# Antibody Fv design against Clostridium RNA polymerase subunit sigma-70

The binder covers a mostly helical surface of RNA polymerase subunit sigma-70 from Clostridium. One side of the site is a helix near the N terminus, where leucine and methionine lie among charged residues. The other is formed by later helices and a short loop carrying a phenylalanine and a glutamate.

Target sequence, which may be a single domain of the protein: MCAKTELLNYKNYLTEKKILLMELEYYKNDIDSIGTVNYSERVQTSGISDKTANNMFIKDKKLLEIERKINLIDFKINKIKTMLEVLSEDERTVINLLYFSESQLSTTSACMKVGMSRATFYRVKGKALKKLDRFLN

Starting Fv: VH: EVQLVESGGGLVQPDGSLRLSCAVSGYTYIRVYPYNWIRQAPGKGLEWVASVQISGSTYYNPSVKGRITISRDDSKNTFYLQMNSLRAEDTAVYYCARLNGDFPSSYFDVWGQGTLVTVSS VL: DIQLTQSPSSLSASVGDRVTITCRASQSILNGYADELNWYQQKPGKAPKLLIYAAIMLRSGVPSRFSGSGSGTDFTLTISSLQPEDFATYYCQQSYSTPYTFGQGTKVEIK

Predicted starting complex, target first:
Amino acid sequence: MCAKTELLNYKNYLTEKKILLMELEYYKNDIDSIGTVNYSERVQTSGISDKTANNMFIKDKKLLEIERKINLIDFKINKIKTMLEVLSEDERTVINLLYFSESQLSTTSACMKVGMSRATFYRVKGKALKKLDRFLN
Amino acid sequence: EVQLVESGGGLVQPDGSLRLSCAVSGYTYIRVYPYNWIRQAPGKGLEWVASVQISGSTYYNPSVKGRITISRDDSKNTFYLQMNSLRAEDTAVYYCARLNGDFPSSYFDVWGQGTLVTVSS
Amino acid sequence: DIQLTQSPSSLSASVGDRVTITCRASQSILNGYADELNWYQQKPGKAPKLLIYAAIMLRSGVPSRFSGSGSGTDFTLTISSLQPEDFATYYCQQSYSTPYTFGQGTKVEIK
Repeated sequence: MCAKTELLNYKNYLTEKKILLMELEYYKNDIDSIGTVNYSERVQTSGISDKTANNMFIKDKKLLEIERKINLIDFKINKIKTMLEVLSEDERTVINLLYFSESQLSTTSACMKVGMSRATFYRVKGKALKKLDRFLN
Repeated sequence: EVQLVESGGGLVQPDGSLRLSCAVSGYTYIRVYPYNWIRQAPGKGLEWVASVQISGSTYYNPSVKGRITISRDDSKNTFYLQMNSLRAEDTAVYYCARLNGDFPSSYFDVWGQGTLVTVSS
Repeated sequence: DIQLTQSPSSLSASVGDRVTITCRASQSILNGYADELNWYQQKPGKAPKLLIYAAIMLRSGVPSRFSGSGSGTDFTLTISSLQPEDFATYYCQQSYSTPYTFGQGTKVEIK
């Protein structure tokens, strides 16, 4: 995986984490708060199917899986953050504008914002990506 | 679209108490963002008051610590500022604001309209 | 605690002028990969509005005449061609550590 690909995926990682946090809270509140509603109509039989115990078991598996996914996403996010710490001031500026702006900037617009020639901009970008690639092997 | 609406401001006597509310609406889940209170005394600048983080941890400006408590109720999509032992210097417009902590940095991206708290004898 | 000092406290300028506001932090607010310095515009009776985040990043929907620069402790907000709607008070603000702090504000008046 190259640095450019990880940087392009970063916004998707942030969005995925938000969705997972919403799912975590949904399952935590739904099962804890209203789980008995789902179980009362089916609690009439023997120990073959204990809906209450089964619902708690399913809840625990879903919560653990969501938490595992959140931990994996956090690892990816923190890896990118840590890698970016090796960049120089000019390299940080270029990478932040290209990959972390709310809307994509054209190279011309980005060059004007930082006061760089196009040649300098591409050289700084290339240096930055090369530095970051060393940490993705 | 996310909107924040403050309420609960008004006139209160010194040493009194007041609870401010911030109702959050739109397509956001309140627990995926930190929320904050920021105040502005008449003719003065902005002062951060308190924060509730995603984890539920709370942080306070030293100037108000011990008198002010921030809390949230996820079931109502609302967070609160409980203010006790109010003083004249607490007179201000109180804003609630969402902190967007998405990379690369953190900033207050959504603000309410503010609610005025006046502390006078 | 991190103090932010803005300069100037107020200024008067004409429509079309280039306006520069500085903000100095009492310590570096670089979080390793971005500066935690934001710029807000506030008009009388209104809530602040975010213009610039991470020192250099223009908020979506904010006119391109606004730009930010600087790193570490010294930051600048620039309005390349002042418009009548830019009459406001401008604040820098740091999110590096609690307590979060604001600069004292810079009032921009149109001549």

HC and LC mark the binder's heavy and light chains, each numbered sequentially as shown and not by an antibody scheme. All structures here are predicted, and the effect of each edit is inferred from the computed interface, not measured.

In the starting model, CDR-H1 lies along target K18, L21, M22 and E25, while CDR-H3 reaches a patch around target Y10, K81, L84 and F100. The light chain covers the stretch from target K81 to E102. Each variant is made from and compared with the template, the best design so far, which is initially the starting Fv.

## HC Y29F + LC G32T

The pair HC Y29F + LC G32T is predicted to be severely damaging. In the template, HC Y29 of CDR-H1 rests against target M22, and LC G32 of CDR-L1 just brushes target L84, E85 and R92. One edit removes a hydroxyl, and the other puts a branched side chain where there was none. The variant cannot be placed on the target with confidence, so there are no new contacts to show which edit is responsible.

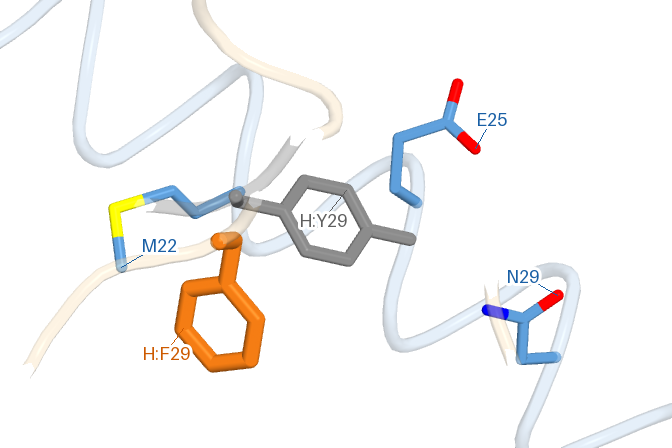
HC Y29F is shown near target M22, E25 and N29, with the old side chain in gray, the new one in orange and target residues in blue. Each close-up shows one of several predicted models, with close polar atoms joined by dashes; a bond that most other predictions lack is treated as absent in the text.

## HC Y33G

HC Y33G is also predicted to do severe damage. This CDR-H1 tyrosine lies against target K18 and hydrogen-bonds to it, and with glycine in its place no reliable binding arrangement emerges. Glycine both removes the ring and loosens the backbone, so the cost may come from loop shape as much as from lost contact.

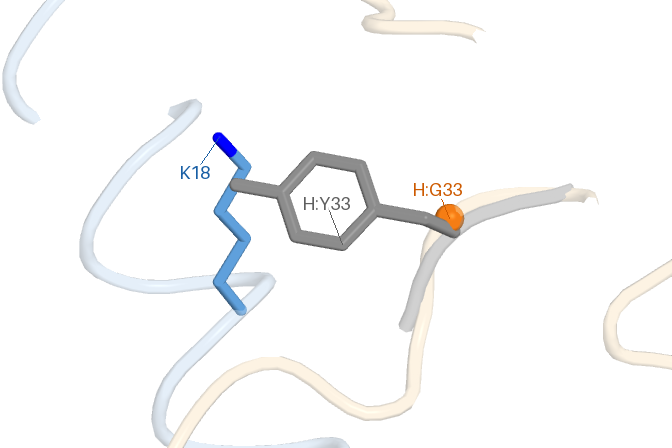
HC Y33G is shown beside target K18, with the variant overlaid on the template's pose.

## HC Y29S + HC Y33S

Placing serines in CDR-H1 with HC Y29S + HC Y33S is predicted to be damaging. HC S29 gives up the tyrosine's packing against target M22 for a hydrogen bond to target E25, while HC S33 loses target K18 and finds no stable partner. The salt bridge from HC R31 to target E25 also disappears. Small polar groups seem a poor replacement for aromatic surface along this helix, though the two edits cannot be weighed separately.

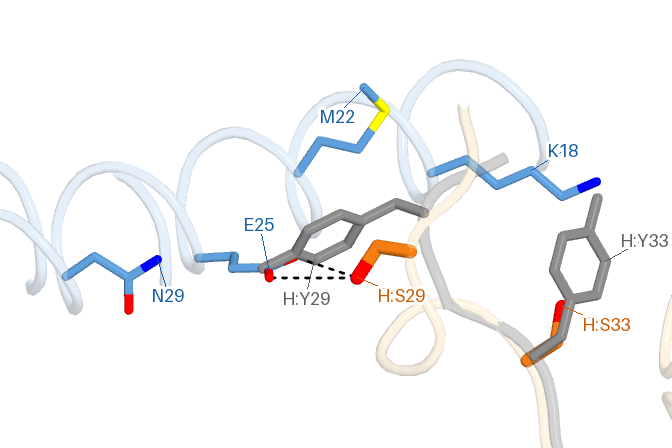
HC Y29S + HC Y33S is shown with target K18, M22, E25 and N29.

## HC I54T + LC G32S

Predictions mark HC I54T + LC G32S as damaging. HC position 54, in CDR-H2, has no persistent target contact with either residue. LC S32 turns the glycine's marginal contacts into a backbone hydrogen bond with target R92. Nearby, LC Y33 gains packing and a hydrogen bond with target E85, and LC S71 bonds to target E89. However, LC L30 comes off target R92 and LC I56 off target T93. The lost packing may outweigh the new polar contacts, although an indirect effect of HC I54T remains possible.

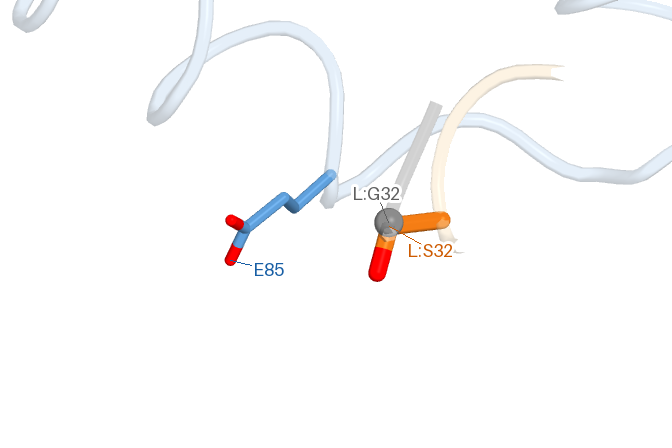
LC G32S is shown next to target E85.

## HC F103E

HC F103E is predicted to be highly damaging. In the template, this CDR-H3 phenylalanine nestles among target Y10, K81, L84 and F100, whereas the variant has no dependable docked position. The patch is largely nonpolar, including the hydrocarbon stem of the lysine. Burying a carboxylate there probably costs more in lost hydration than the lysine's charge can repay.

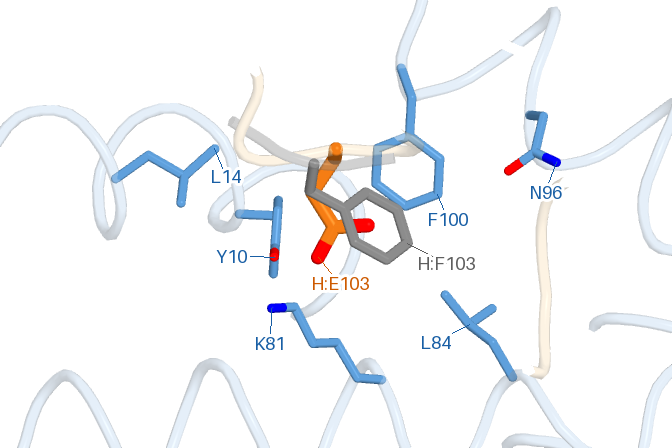
HC F103E is overlaid on the template's pose among target Y10, L14, K81, L84, N96 and F100.

## HC D102E

Lengthening a CDR-H3 acid with HC D102E is predicted to be tolerated, with essentially no change. Both residues lean on target L14, and the salt bridge moves from target K18 to target K17. Trading one lysine for its neighbor appears to be an even exchange, and the template keeps aspartate.

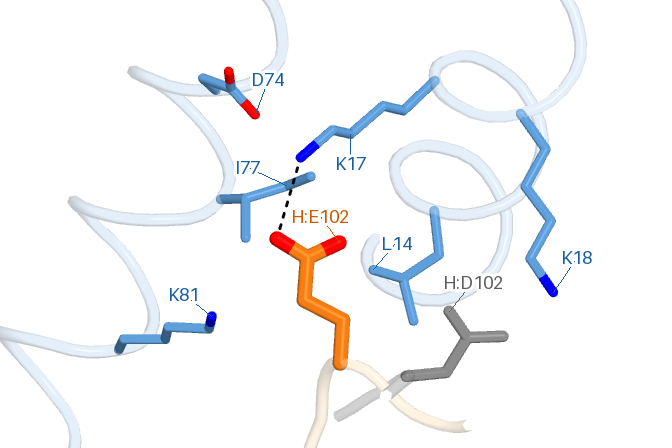
HC D102E is shown with target residues L14, K17, K18, D74, I77 and K81.

## HC V32I

HC V32I is likewise predicted to be tolerated without benefit, and it is not carried forward. The larger CDR-H1 side chain keeps the valine's contact with target L21 and reaches target M22, but HC Y33 loses its hydrogen bond and packing with target K18. Gain and loss may cancel. The result also suggests that losing target K18 is not the whole explanation for the damage from HC Y33G.

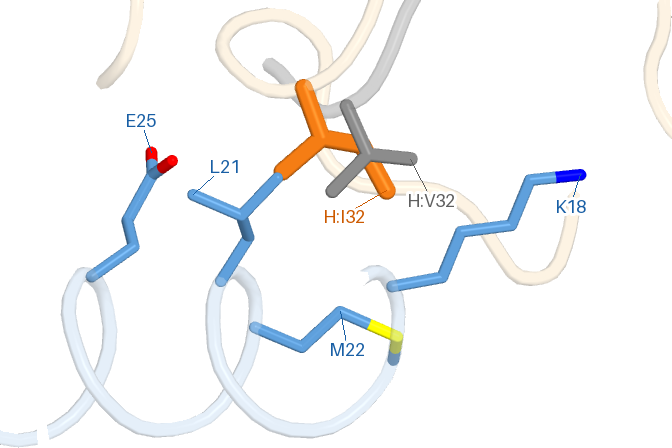
HC V32I is shown alongside target K18, L21, M22 and E25.

## HC Y107R + LC Y53F

Together, HC Y107R + LC Y53F are predicted to be advantageous, and both edits enter the template. HC Y107 of CDR-H3 only grazes target E102, whereas arginine forms a salt bridge with it. Framework position LC 53 sits against the same glutamate with or without its hydroxyl. Elsewhere, HC V32 gains contact with target K18, and LC S60 no longer packs against target E102. The new charge pair is a plausible source of the gain, but this variant does not separate the edits.

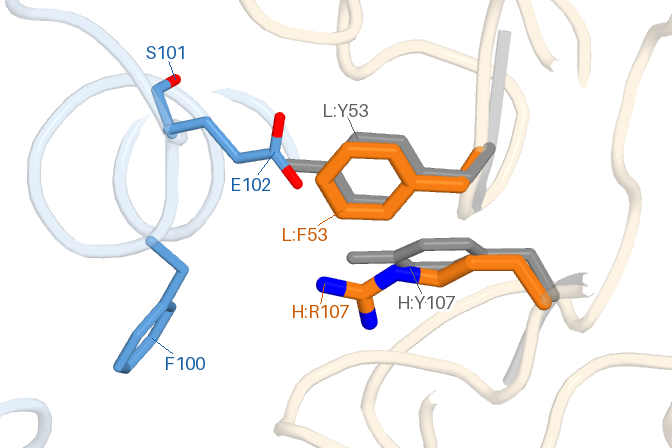
HC Y107R + LC Y53F is shown with target F100, S101 and E102.

## HC R31Y

HC R31Y brings a predicted advantage and joins the template. The CDR-H1 arginine contacts target E25 through packing and a salt bridge. Tyrosine gives up the charge pair but spreads across target L21, M22 and E25, and HC V32 picks up packing against target L21. Covering the nonpolar face of this helix seems to be worth more than pairing with its glutamate.

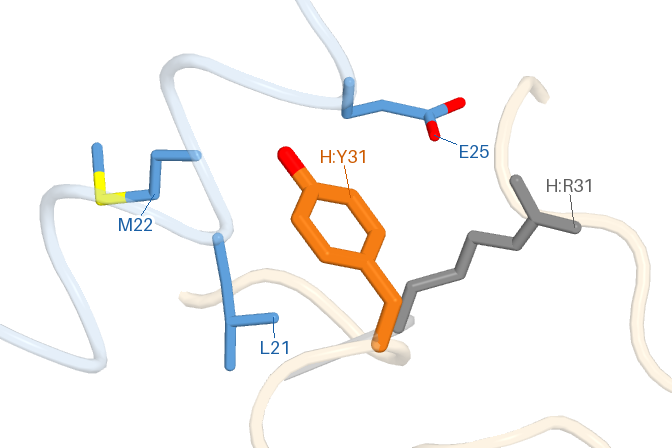
HC R31Y is shown against target L21, M22 and E25.

## LC G32A

Adding a methyl group with LC G32A is predicted to be strongly damaging. Where glycine hardly meets the target, alanine presses on target E85 and makes a backbone hydrogen bond to target R92. LC Y33 also engages target E85, and HC P104 shifts from target F100 to target N96. Meanwhile, LC L30 loses target R92 and HC Y31 loses target M22.

The light-chain changes resemble those seen with LC G32S, this time from a lone edit. Since the threonine, serine and alanine variants all fare badly, CDR-L1 probably needs the small size or backbone freedom of glycine here.

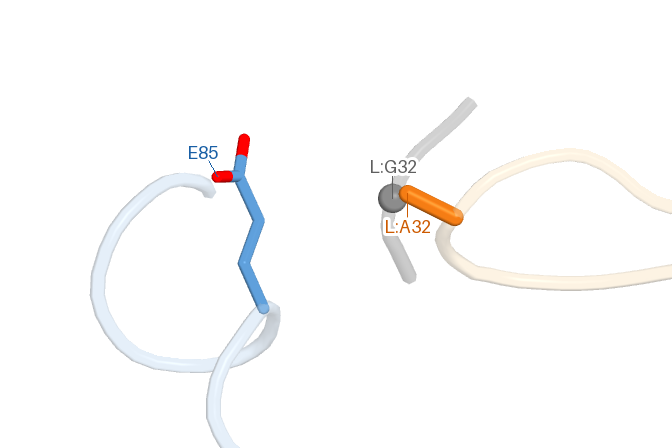
LC G32A is shown beside target E85.

## HC F103L

HC F103L is predicted to be advantageous and is carried forward. Leucine keeps the phenylalanine's packing against target Y10, K81, L84 and F100 and adds a backbone hydrogen bond to target Y10. Next door, HC P104 moves from target F100 to target N96. HC D102 loses its salt bridge to target K18, and LC M57 loses contact with target F100. A smaller nonpolar side chain may let CDR-H3 settle more comfortably, enough to offset those losses.

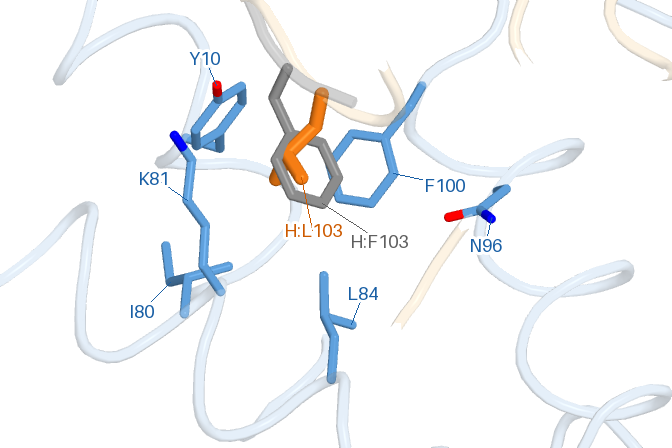
HC F103L is shown among target Y10, I80, K81, L84, N96 and F100.

## HC R107F

The edit HC R107F is predicted to be damaging, so arginine stays. Phenylalanine only skims target E102 and cannot form the salt bridge. LC R59 and LC S60 gain packing against that glutamate, apparently without making up the difference. As neither tyrosine nor phenylalanine engages it well from HC position 107, the result supports a role for positive charge there.

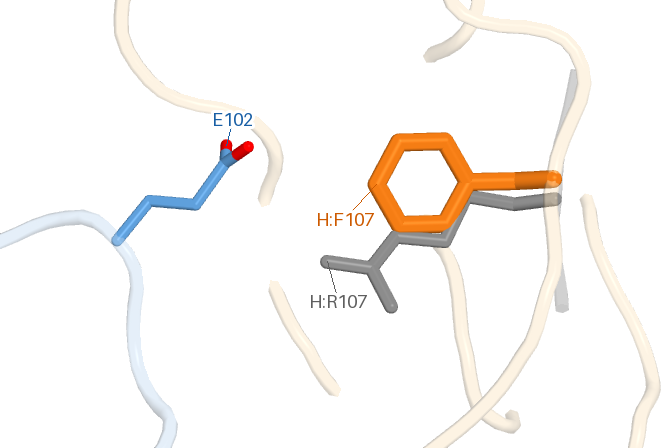
HC R107F is shown next to target E102.

## HC Y33R + HC G101Y

Heavy damage is predicted for HC Y33R + HC G101Y, and neither edit is kept. HC R33 loses the tyrosine's hold on target K18 and makes no lasting contact, and HC V32 also leaves that lysine. In CDR-H3, HC G101 lightly brushes target Y10 and K81, and the much larger tyrosine does no more than brush target K17 and K81. Arginine may be repelled by the nearby lysines, or replacing glycine may strain CDR-H3, and the two effects cannot be told apart.

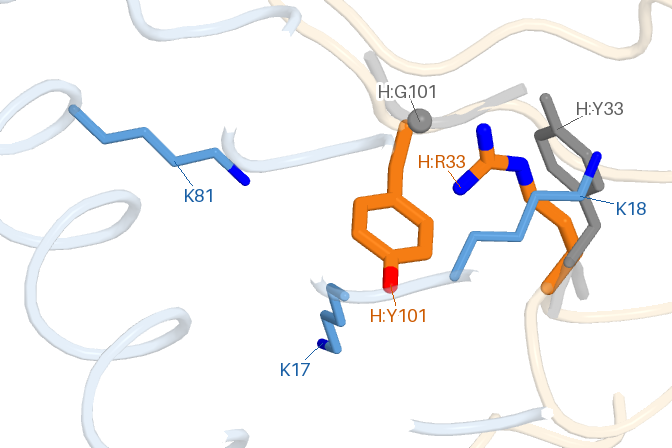
HC Y33R + HC G101Y is shown with target K17, K18 and K81.

## HC P104Y

HC P104Y is predicted to be severely damaging and leaves the template unchanged. The CDR-H3 proline rests on target N96, while the tyrosine variant yields no trustworthy complex. Proline may hold the turn that presents HC L103, and tyrosine may be too bulky for the space, but there are no new contacts to test either idea.

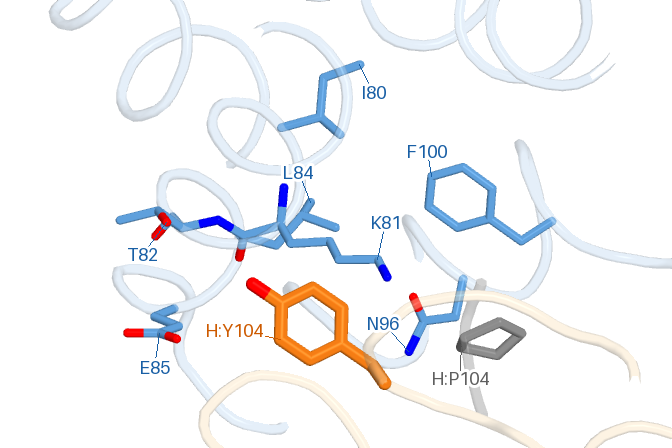
HC P104Y is overlaid on the template's pose near target I80, K81, T82, L84, E85, N96 and F100.

## HC R31Y + HC F103L + HC Y107R + LC Y53F

The best design overall carries HC R31Y + HC F103L + HC Y107R + LC Y53F. It has a large predicted advantage over the starting Fv, and its interface is modelled with confidence.

Final Fv: VH: EVQLVESGGGLVQPDGSLRLSCAVSGYTYIYVYPYNWIRQAPGKGLEWVASVQISGSTYYNPSVKGRITISRDDSKNTFYLQMNSLRAEDTAVYYCARLNGDLPSSRFDVWGQGTLVTVSS VL: DIQLTQSPSSLSASVGDRVTITCRASQSILNGYADELNWYQQKPGKAPKLLIFAAIMLRSGVPSRFSGSGSGTDFTLTISSLQPEDFATYYCQQSYSTPYTFGQGTKVEIK

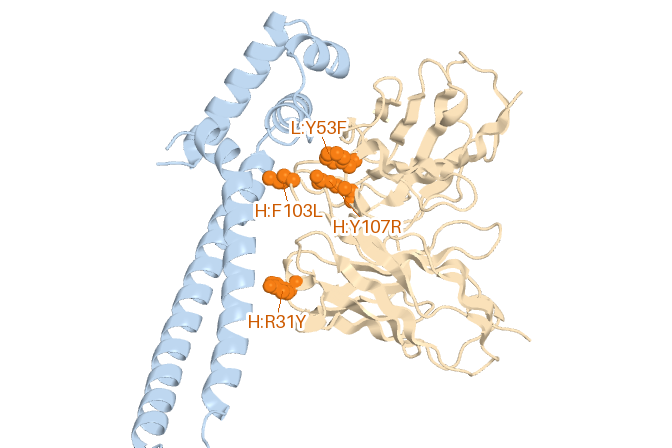
The whole final complex is shown with the target in pale blue, the binder in pale orange and the side chains changed from the start as orange spheres.

## What this target wants from a binder

At the patch formed by target Y10, K81, L84 and F100, the predictions favor a nonpolar side chain at HC position 103, leucine over phenylalanine, followed by HC P104. Along target K18 to E25, they favor broad coverage from CDR-H1, with tyrosine at HC positions 31 and 33 and valine or isoleucine between them. HC Y29 adds packing on target M22, though it is never edited alone.

At target E102, the predictions favor the positive charge of HC R107, accompanied by LC F53, whose separate contribution is unknown. Other salt bridges look more negotiable: either acid serves at HC position 102, and the final design does without the starting bridges to target K18 and E25. LC L30, LC Y33 and LC M57 supply packing across the later helices, but their side-chain preferences are untested.

The predictions argue against an acid at HC position 103, a bulky ring in place of HC P104, loss of HC Y33, and even a small side chain in place of LC G32. They also caution against valuing new hydrogen bonds on their own, since several variants gain them while losing packing and fare worse.